Target, an aminoglycoside phosphotransferase domain-containing protein from Pseudoalteromonas: MYAGTRSIKTKRVSRLPFCDAQLKGLLRLVFEDASIRTLRPLDKGLSNKNYYLEVGQQSYLLKRYSNALPTMALDAQRQLAKIGVAQSPVVYDAHTRLALFEFVTQSDEAISLSEALLTRLHTLHQFVLPEIGLLSLNAVLTEAGQVLAQSAYAAQLCSQLAQFEADICFCHNDLVRDNILATAQGPVFIDFEYAQYNDRYFDLAALCASFSLTVHQGNAMLNQYYTLADIAMPAYAQDKLKCYVQVYLLLSIGWYQQRGLEQYISPLLVQQIAWRD

Starting minibinder: ESKLSLLFSEKELKKVDESFDKSIRDADGEVDVEKAVGVVDALSSAFLVSDDQSPEVRAAVAAFFDRLFERNGLDPEEMAERSPLFREVMERA

Structure prediction before any mutation:
Amino acid sequence: MYAGTRSIKTKRVSRLPFCDAQLKGLLRLVFEDASIRTLRPLDKGLSNKNYYLEVGQQSYLLKRYSNALPTMALDAQRQLAKIGVAQSPVVYDAHTRLALFEFVTQSDEAISLSEALLTRLHTLHQFVLPEIGLLSLNAVLTEAGQVLAQSAYAAQLCSQLAQFEADICFCHNDLVRDNILATAQGPVFIDFEYAQYNDRYFDLAALCASFSLTVHQGNAMLNQYYTLADIAMPAYAQDKLKCYVQVYLLLSIGWYQQRGLEQYISPLLVQQIAWRD
Amino acid sequence: ESKLSLLFSEKELKKVDESFDKSIRDADGEVDVEKAVGVVDALSSAFLVSDDQSPEVRAAVAAFFDRLFERNGLDPEEMAERSPLFREVMERA
């Protein structure tokens, strides 16, 4: 009889952004008789609410989106999960903004910038879903420049971007370290909330920042990405990567500053120095 | 000439210093050591480039952390004990 422990956990989540009927309605889409054994908040996520959920003897991640459900991104994630690239979304509902994911059991090993990671990223970049739309990188960069009182620098970056050929594909657009989970079957991507078409160099730049790569290490990673793709590396590749790292860092700093998340900013400022021209 | 001029312009240094000082404080303006450990670890990761840096740059990074810790009343030995990445930064210097 565990009424005390169960009661304490239930009381601590009594201010849920959804009711029992909404959760049970979601679960009925995939379970005939869902027996919820555990529901507890996870102290993670900067914008969405995450919960550890047990239904029967199986573990899940339940997420409630603070904004509209990213239905197209979740559809893409589901397909990518079938080939081992991403965490599997089980069921989701746009009306309630709830999504249920298979719980990912992480290995004890730290995530590394491996051949398997780059191979899976290239597979993600081959996904076809043009209806999801194209990120207006110039618009978001201009906005970040305004937020940071660096409009001249943002304009300079926009001008530099216009000089490179476009390498547009389906992108994750949020490849922070926490969105790449190490598993016994290799790395998987999670949190496709920002997924849409963009230049693949934005995802490559995010890896440079997330793994604290030097310029030399970033160029080595870039060469490995093209080798694994069986594509000749274009002459512009290294210059384009350097530009995209600066773009990624400015956008990231702007995003954190707007939300008062100051703990993430000073390390990004140091990385800007390491990647400056 | 200051060792820190090897890493930062005066404007860049001011931004990093201001961001660090804000990030380690609670609502009352007091230093929160748990926050400080986390930010120091993340900063150390950003400075730990895999290619060899010159002895002058390594000394400048060490001096940068010494100044941050002195200004905020942080104990360098405690930071090294609680941040593996900062410990590595100090070992390289």

The site centred on a helical stretch of the target, running from polar Glu262, Gln263 and Ser266 to hydrophobic Pro267, Leu269, Val270 and Ile273, with Arg276 just beyond. The binder covered it mainly with helices 2 and 3, while the end of helix 3 and the following loop reached target Ser212, Thr214 and His216. The binder had 93 residues, so every higher number below belongs to the target. All structures and outcomes here were predicted by computer, and none was tested in the laboratory.

The starting sequence was the first parent, and K15L/K22E lowered its predicted affinity sharply. No reliable binding pose emerged. In helix 2, Lys15 had only grazed Gln150 and Leu269, whereas Lys22 had rested against Glu262, so repulsion between two glutamates was a plausible cause.

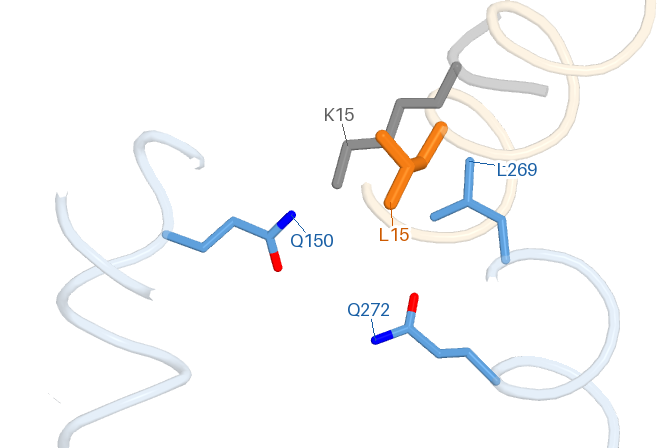
K15L beside target Gln150, Leu269 and Gln272, with the old side chain in gray, the new one in orange and target residues in blue. Dashes in these pictures mark polar contacts in a single prediction; the text counts only contacts that most of the models share.

F8W/E12H/D51S badly underperformed the parent in silico and could not be placed with confidence. Phe8 and Glu12 had both touched Ile273, Glu12 had formed a salt bridge with Arg276, and Asp51 had hydrogen-bonded to Thr214. The bulkier ring or the loss of either carboxylate could have been responsible.

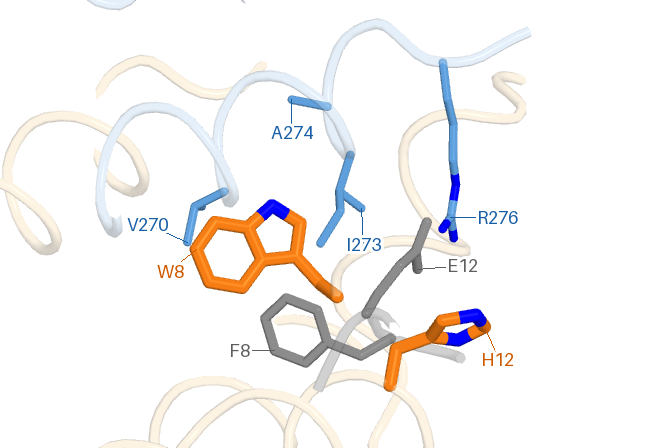
E12H and F8W overlaid on the parent's pose, near target Val270, Ile273 and Arg276.

With V16L/L85R, predicted affinity was much higher, and this design became the parent. Val16 in helix 2 had contacted Leu269 alone, but the longer leucine also reached Val270 and Ile273, although some packing by Ser23, Ala42 and Ala46 was lost. Fuller coverage of the hydrophobic patch may have helped. Position 85 made no lasting target contact, but its effect was not tested separately.

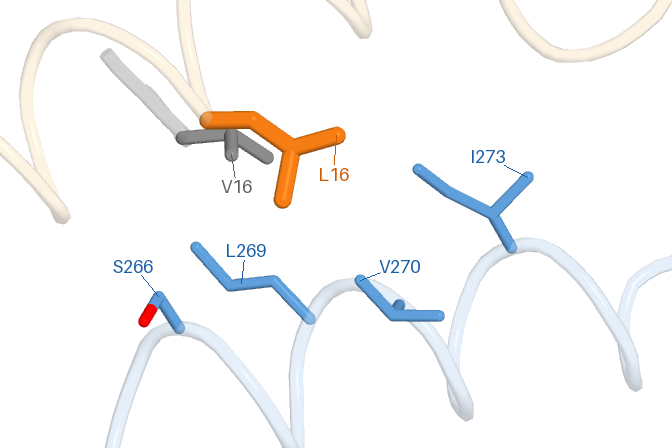
V16L among target Ser266, Leu269, Val270 and Ile273.

K11E/S19T outperformed that parent in silico and was carried forward. Ser19 had hydrogen-bonded to the backbone of Ser266. Threonine instead packed against Ile265, Ser266 and Leu269, suggesting that its extra methyl group suited these partly nonpolar surroundings. Nearby, Val270 gained contact with Ala46 and lost it with Leu16. Neither residue at position 11 engaged the target steadily.

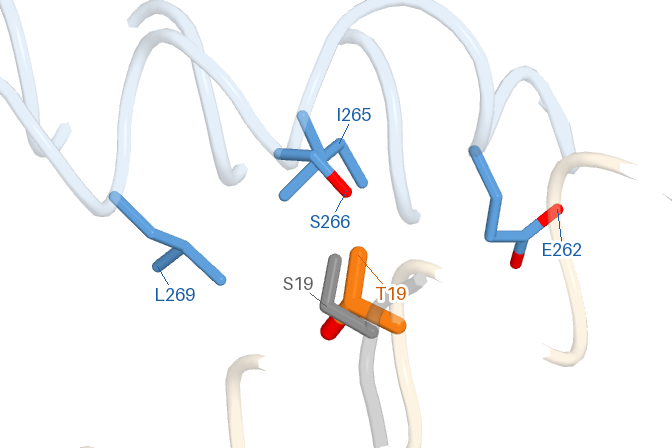
S19T with target Glu262, Ile265, Ser266 and Leu269.

Predicted affinity was lower for S23A/F64V, so the parent stayed. Ala23 kept serine's contact with Glu262 and added Gln263, which did not explain the decline. Position 64 in helix 4 had no steady target contact, and shrinking it may have disturbed the binder's own packing.

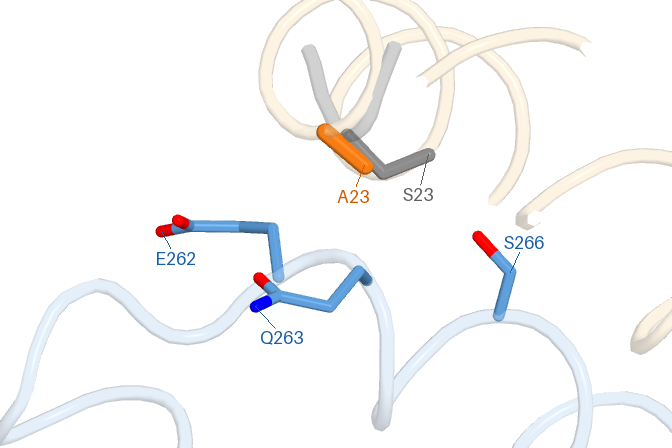
S23A next to target Glu262, Gln263 and Ser266.

K15H/S23F underperformed by a wide margin in silico, leaving the pose uncertain. Lys15 had lain against Leu269 and Ser23 against Glu262. A phenyl ring may have been too large for the space serine occupied, though the histidine could also have contributed.

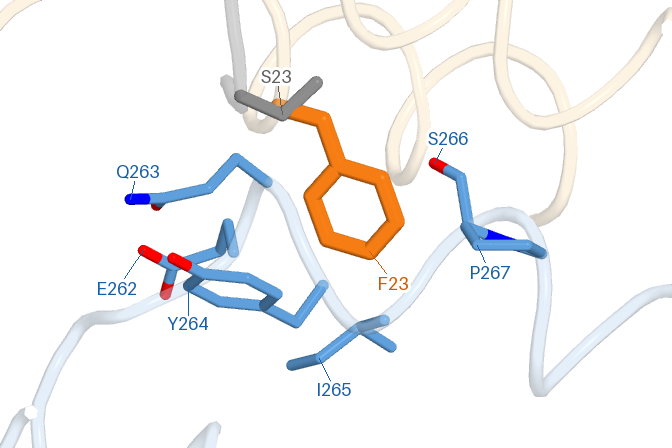
S23F superimposed on the parent's pose, alongside target residues Glu262 to Pro267.

L16V/S45N/F47G gave far lower predicted affinity and no dependable model of the complex. Valine had already been accommodated at position 16 in the starting design, and Ser45 had only brushed Ser212. Suspicion therefore fell on Gly47, which removed a ring that had packed against Val270 and may have destabilized helix 3.

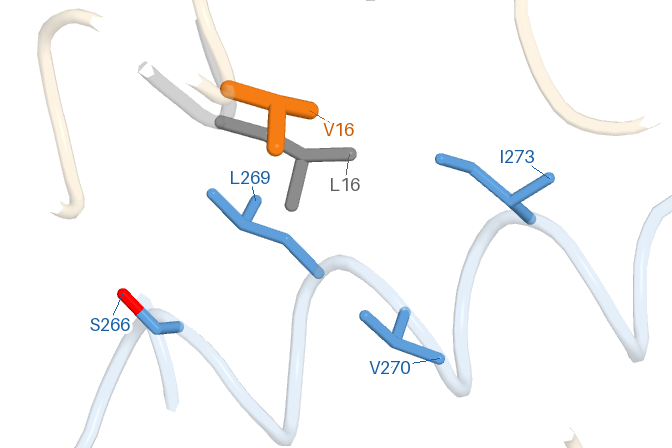
L16V laid onto the parent's pose, facing target Leu269, Val270 and Ile273.

L16D/A42V/F47W also fell far below the parent in predicted affinity, with its placement unresolved. Aspartate put a charge where Leu16 had met Leu269 and Ile273, and burying an unpaired charge is usually costly. The other mutations added bulk where Ala42 had met Pro267 and Phe47 had met Val270.

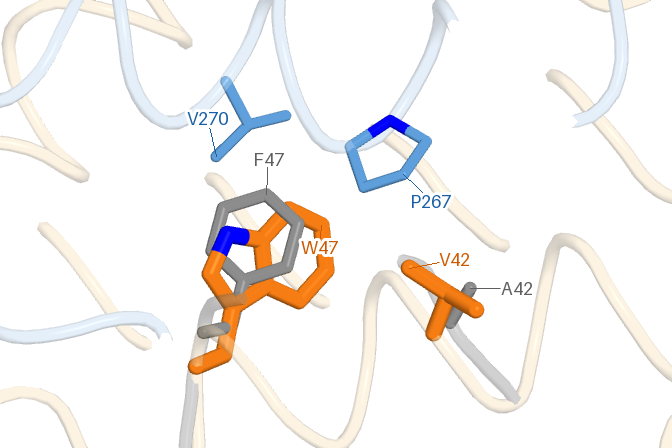
A42V and F47W on the parent's pose, with target Pro267 and Val270.

In silico, F8L/V49N greatly underperformed, and no trustworthy pose was found. Phe8 had leaned on Ile273, while Val49 had packed against Ser212 and Thr214 and made a backbone hydrogen bond to Gln217. Leucine's shorter reach or asparagine's polarity may have undermined that packing.

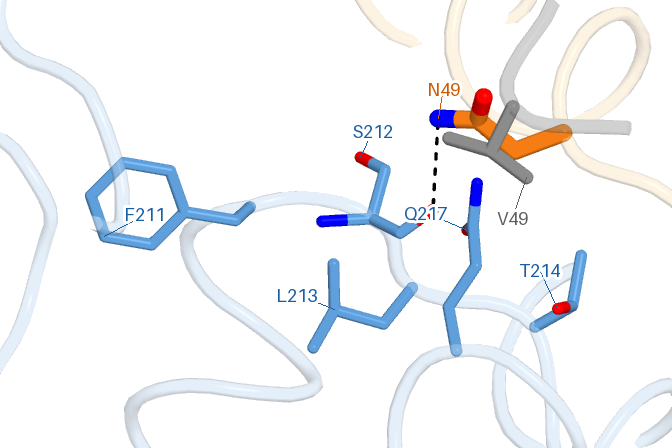
V49N beside target Ser212, Thr214 and Gln217.

For L43Q/A46F/S50H, predicted affinity was much lower and the binding mode unclear. Leu43 had contacted Ser266 and Ala46 had contacted Val270, while Ser50 had scarcely reached Thr214. An alanine close enough to touch the target often leaves little room for a ring, so crowding at position 46 was one possibility.

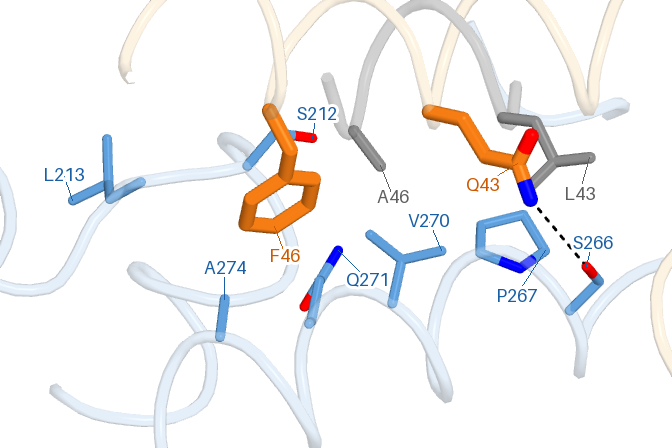
A46F and L43Q near target Ser266, Pro267, Val270 and Gln271.

L7F/E12R underperformed heavily in silico and yielded no convincing complex. Leu7 had made only glancing contact with Ile273 and Arg276, but Glu12 had paired with the charge of Arg276. Placing an arginine there probably turned attraction into repulsion.

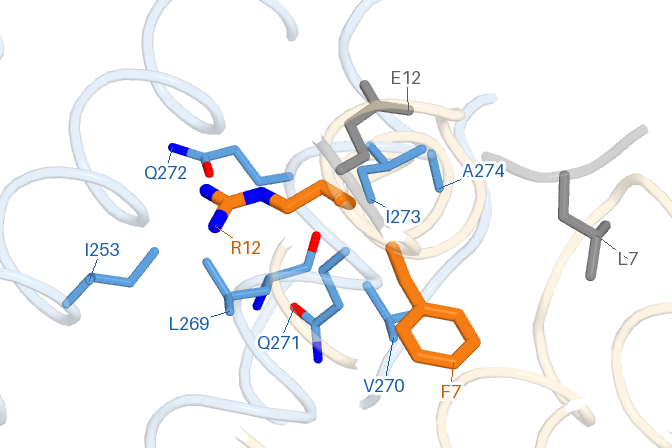
E12R and L7F overlaid on the parent's pose, with target Leu269, Gln272 and Ile273.

K15A/S23A/L43M raised predicted affinity and became the new parent. Where Leu43 had touched only Ser266, the flexible methionine extended across Ser266, Pro267 and Val270. Ala23 again added Gln263, whereas Ala15 largely withdrew from Leu269 and Lys22 lost a salt bridge with Glu262. The broader packing may have outweighed these losses, although no single mutation could be credited.

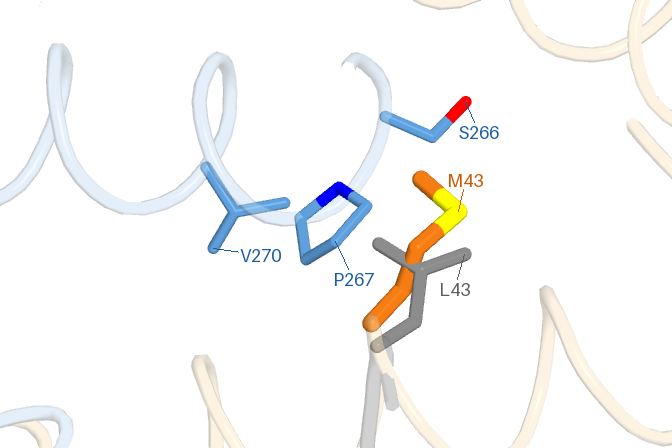
L43M against target Ser266, Pro267 and Val270.

A23L/M43S had far lower predicted affinity than this parent. The binder shifted, and Leu23 touched Glu262 and Ser266 but not Gln263. Ser43 hydrogen-bonded to Ser266 and retained Val270 but lost Pro267, while Thr19 let go of Glu262 and Ile265. The new polar contacts apparently could not make up for the disrupted packing.

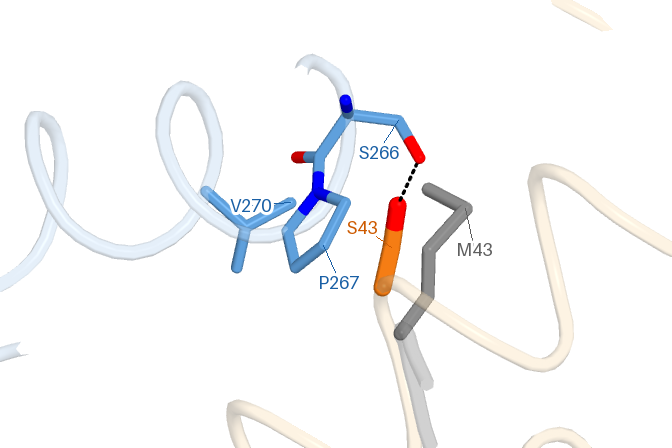
M43S with target Ser266, Pro267 and Val270.

A42V/V49A strongly underperformed in silico, without a well-defined pose. It enlarged the residue facing Pro267 and trimmed the one facing Ser212. Both designs containing Val42 fared poorly, consistent with a tight fit against the proline, but neither isolated that mutation.

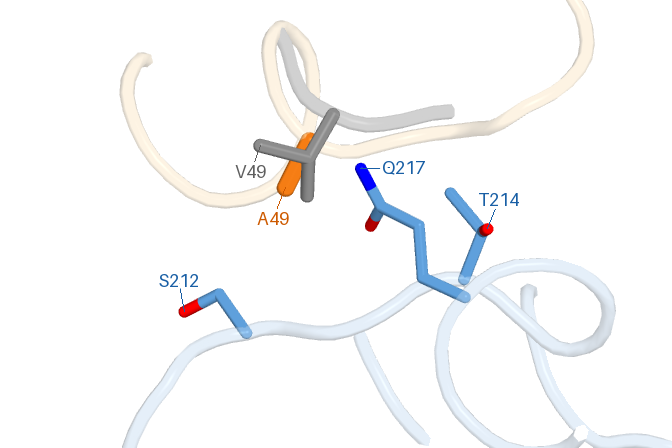
V49A placed on the parent's pose, near target Ser212, Thr214 and Gln217.

A15L/L16V/V57T outperformed the parent in silico and replaced it. Ala15 had hardly reached Leu269, but leucine packed into a hydrophobic cluster of Leu148, Ile265 and Leu269. Val16 preserved the contact with Leu269, Phe8 gained Leu269 and Val270, and position 57 stayed off the interface. Its neighbours' wider coverage may have made leucine unnecessary at position 16. Leu15 had also appeared in K15L/K22E, which pointed to Glu22 as the problem there, albeit in a different background.

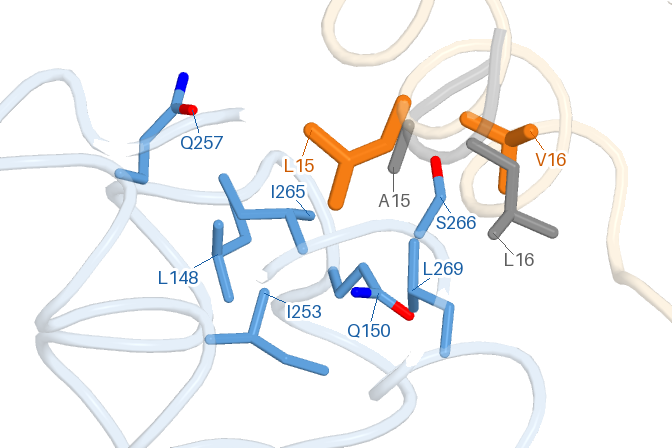
A15L and L16V near target Leu148, Ile265 and Leu269, with the earlier binder laid onto the new pose.

L15W/F47M/V49R lowered predicted affinity. In a shifted pose, Trp15 reached Ile253 and Gln257 but gave up Ile265. Met47 only skimmed Val270, where phenylalanine had covered both Val270 and Ile273, and Arg49 came close to the like charge of Arg177. Lost packing and repulsion may both have played a part.

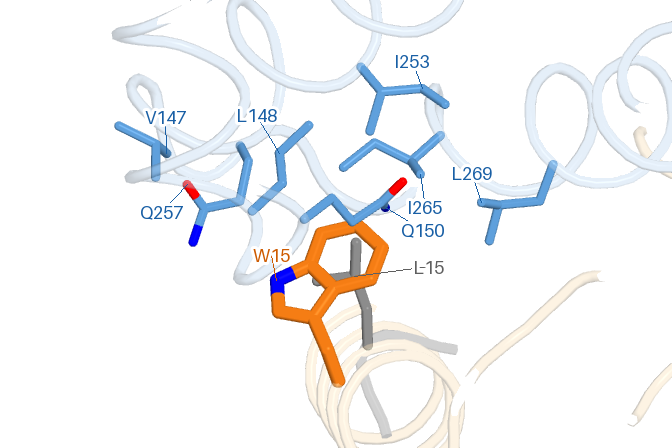
L15W among target Leu148, Ile253, Gln257, Ile265 and Leu269.

A23N/F47L underperformed the parent severely in silico. Asn23 hydrogen-bonded to the backbone of Gln263 but no longer touched Glu262, and Leu47 kept Val270 but lost Ile273. Phe8 also parted from Val270, and Leu15 from Leu148. Even with the salt bridge between Lys22 and Glu262 restored, polar gains seemed a poor exchange for hydrophobic coverage.

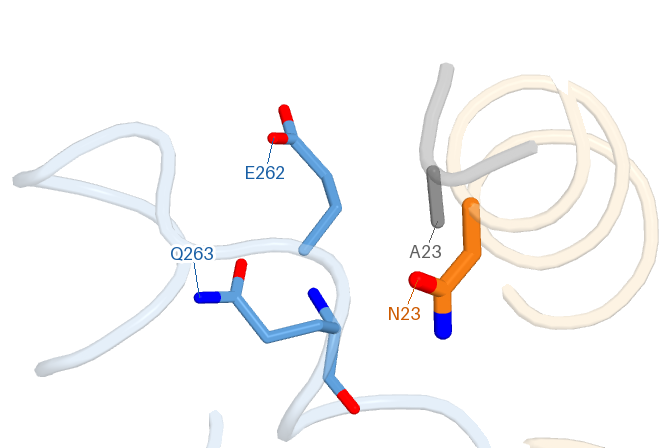
A23N beside target Glu262 and Gln263.

The best design overall was the one produced by A15L/L16V/V57T. It differed from the start by K11E/K15L/S19T/S23A/L43M/V57T/L85R, with much higher predicted affinity and a confidently modelled interface.

Final sequence: ESKLSLLFSEEELKLVDETFDKAIRDADGEVDVEKAVGVVDAMSSAFLVSDDQSPETRAAVAAFFDRLFERNGLDPEEMAERSPRFREVMERA

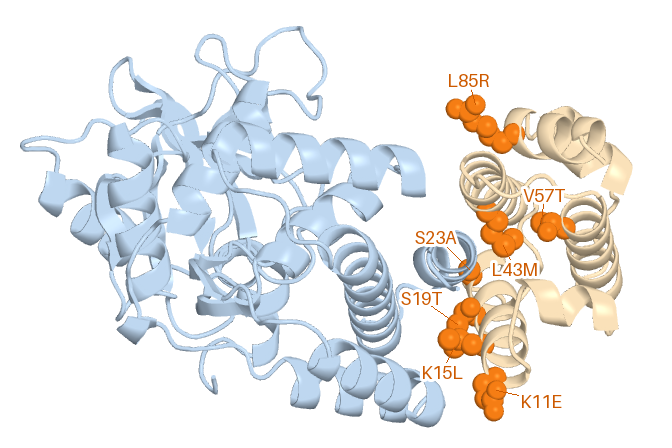
The whole final complex, with the target in pale blue, the binder in pale orange and side chains that differ from the start as orange spheres.

Against this target, the predictions favored broad hydrophobic coverage from binder helices 2 and 3 and the loop before them. Aromatic Phe8 and Phe47 covered Val270 and Ile273, aliphatic Leu15 and Val16 met Leu269, and Leu15 also reached Leu148 and Ile265. Flexible Met43 spanned Ser266, Pro267 and Val270, while Thr19 combined packing with a hydrogen bond to Ser266. The preferred designs had small residues at binder positions 23, 42 and 46, valine at 49 by Ser212, acidic Glu12 opposite Arg276 and basic Lys22 beside Glu262.

Because mutations came in groups, the cautions are inferences. The predictions disfavored like charges facing Glu262, Arg276 or Arg177, a charge at position 16, bulk at the small positions, replacement of either interface phenylalanine, and new hydrogen bonds that came at the expense of nonpolar packing.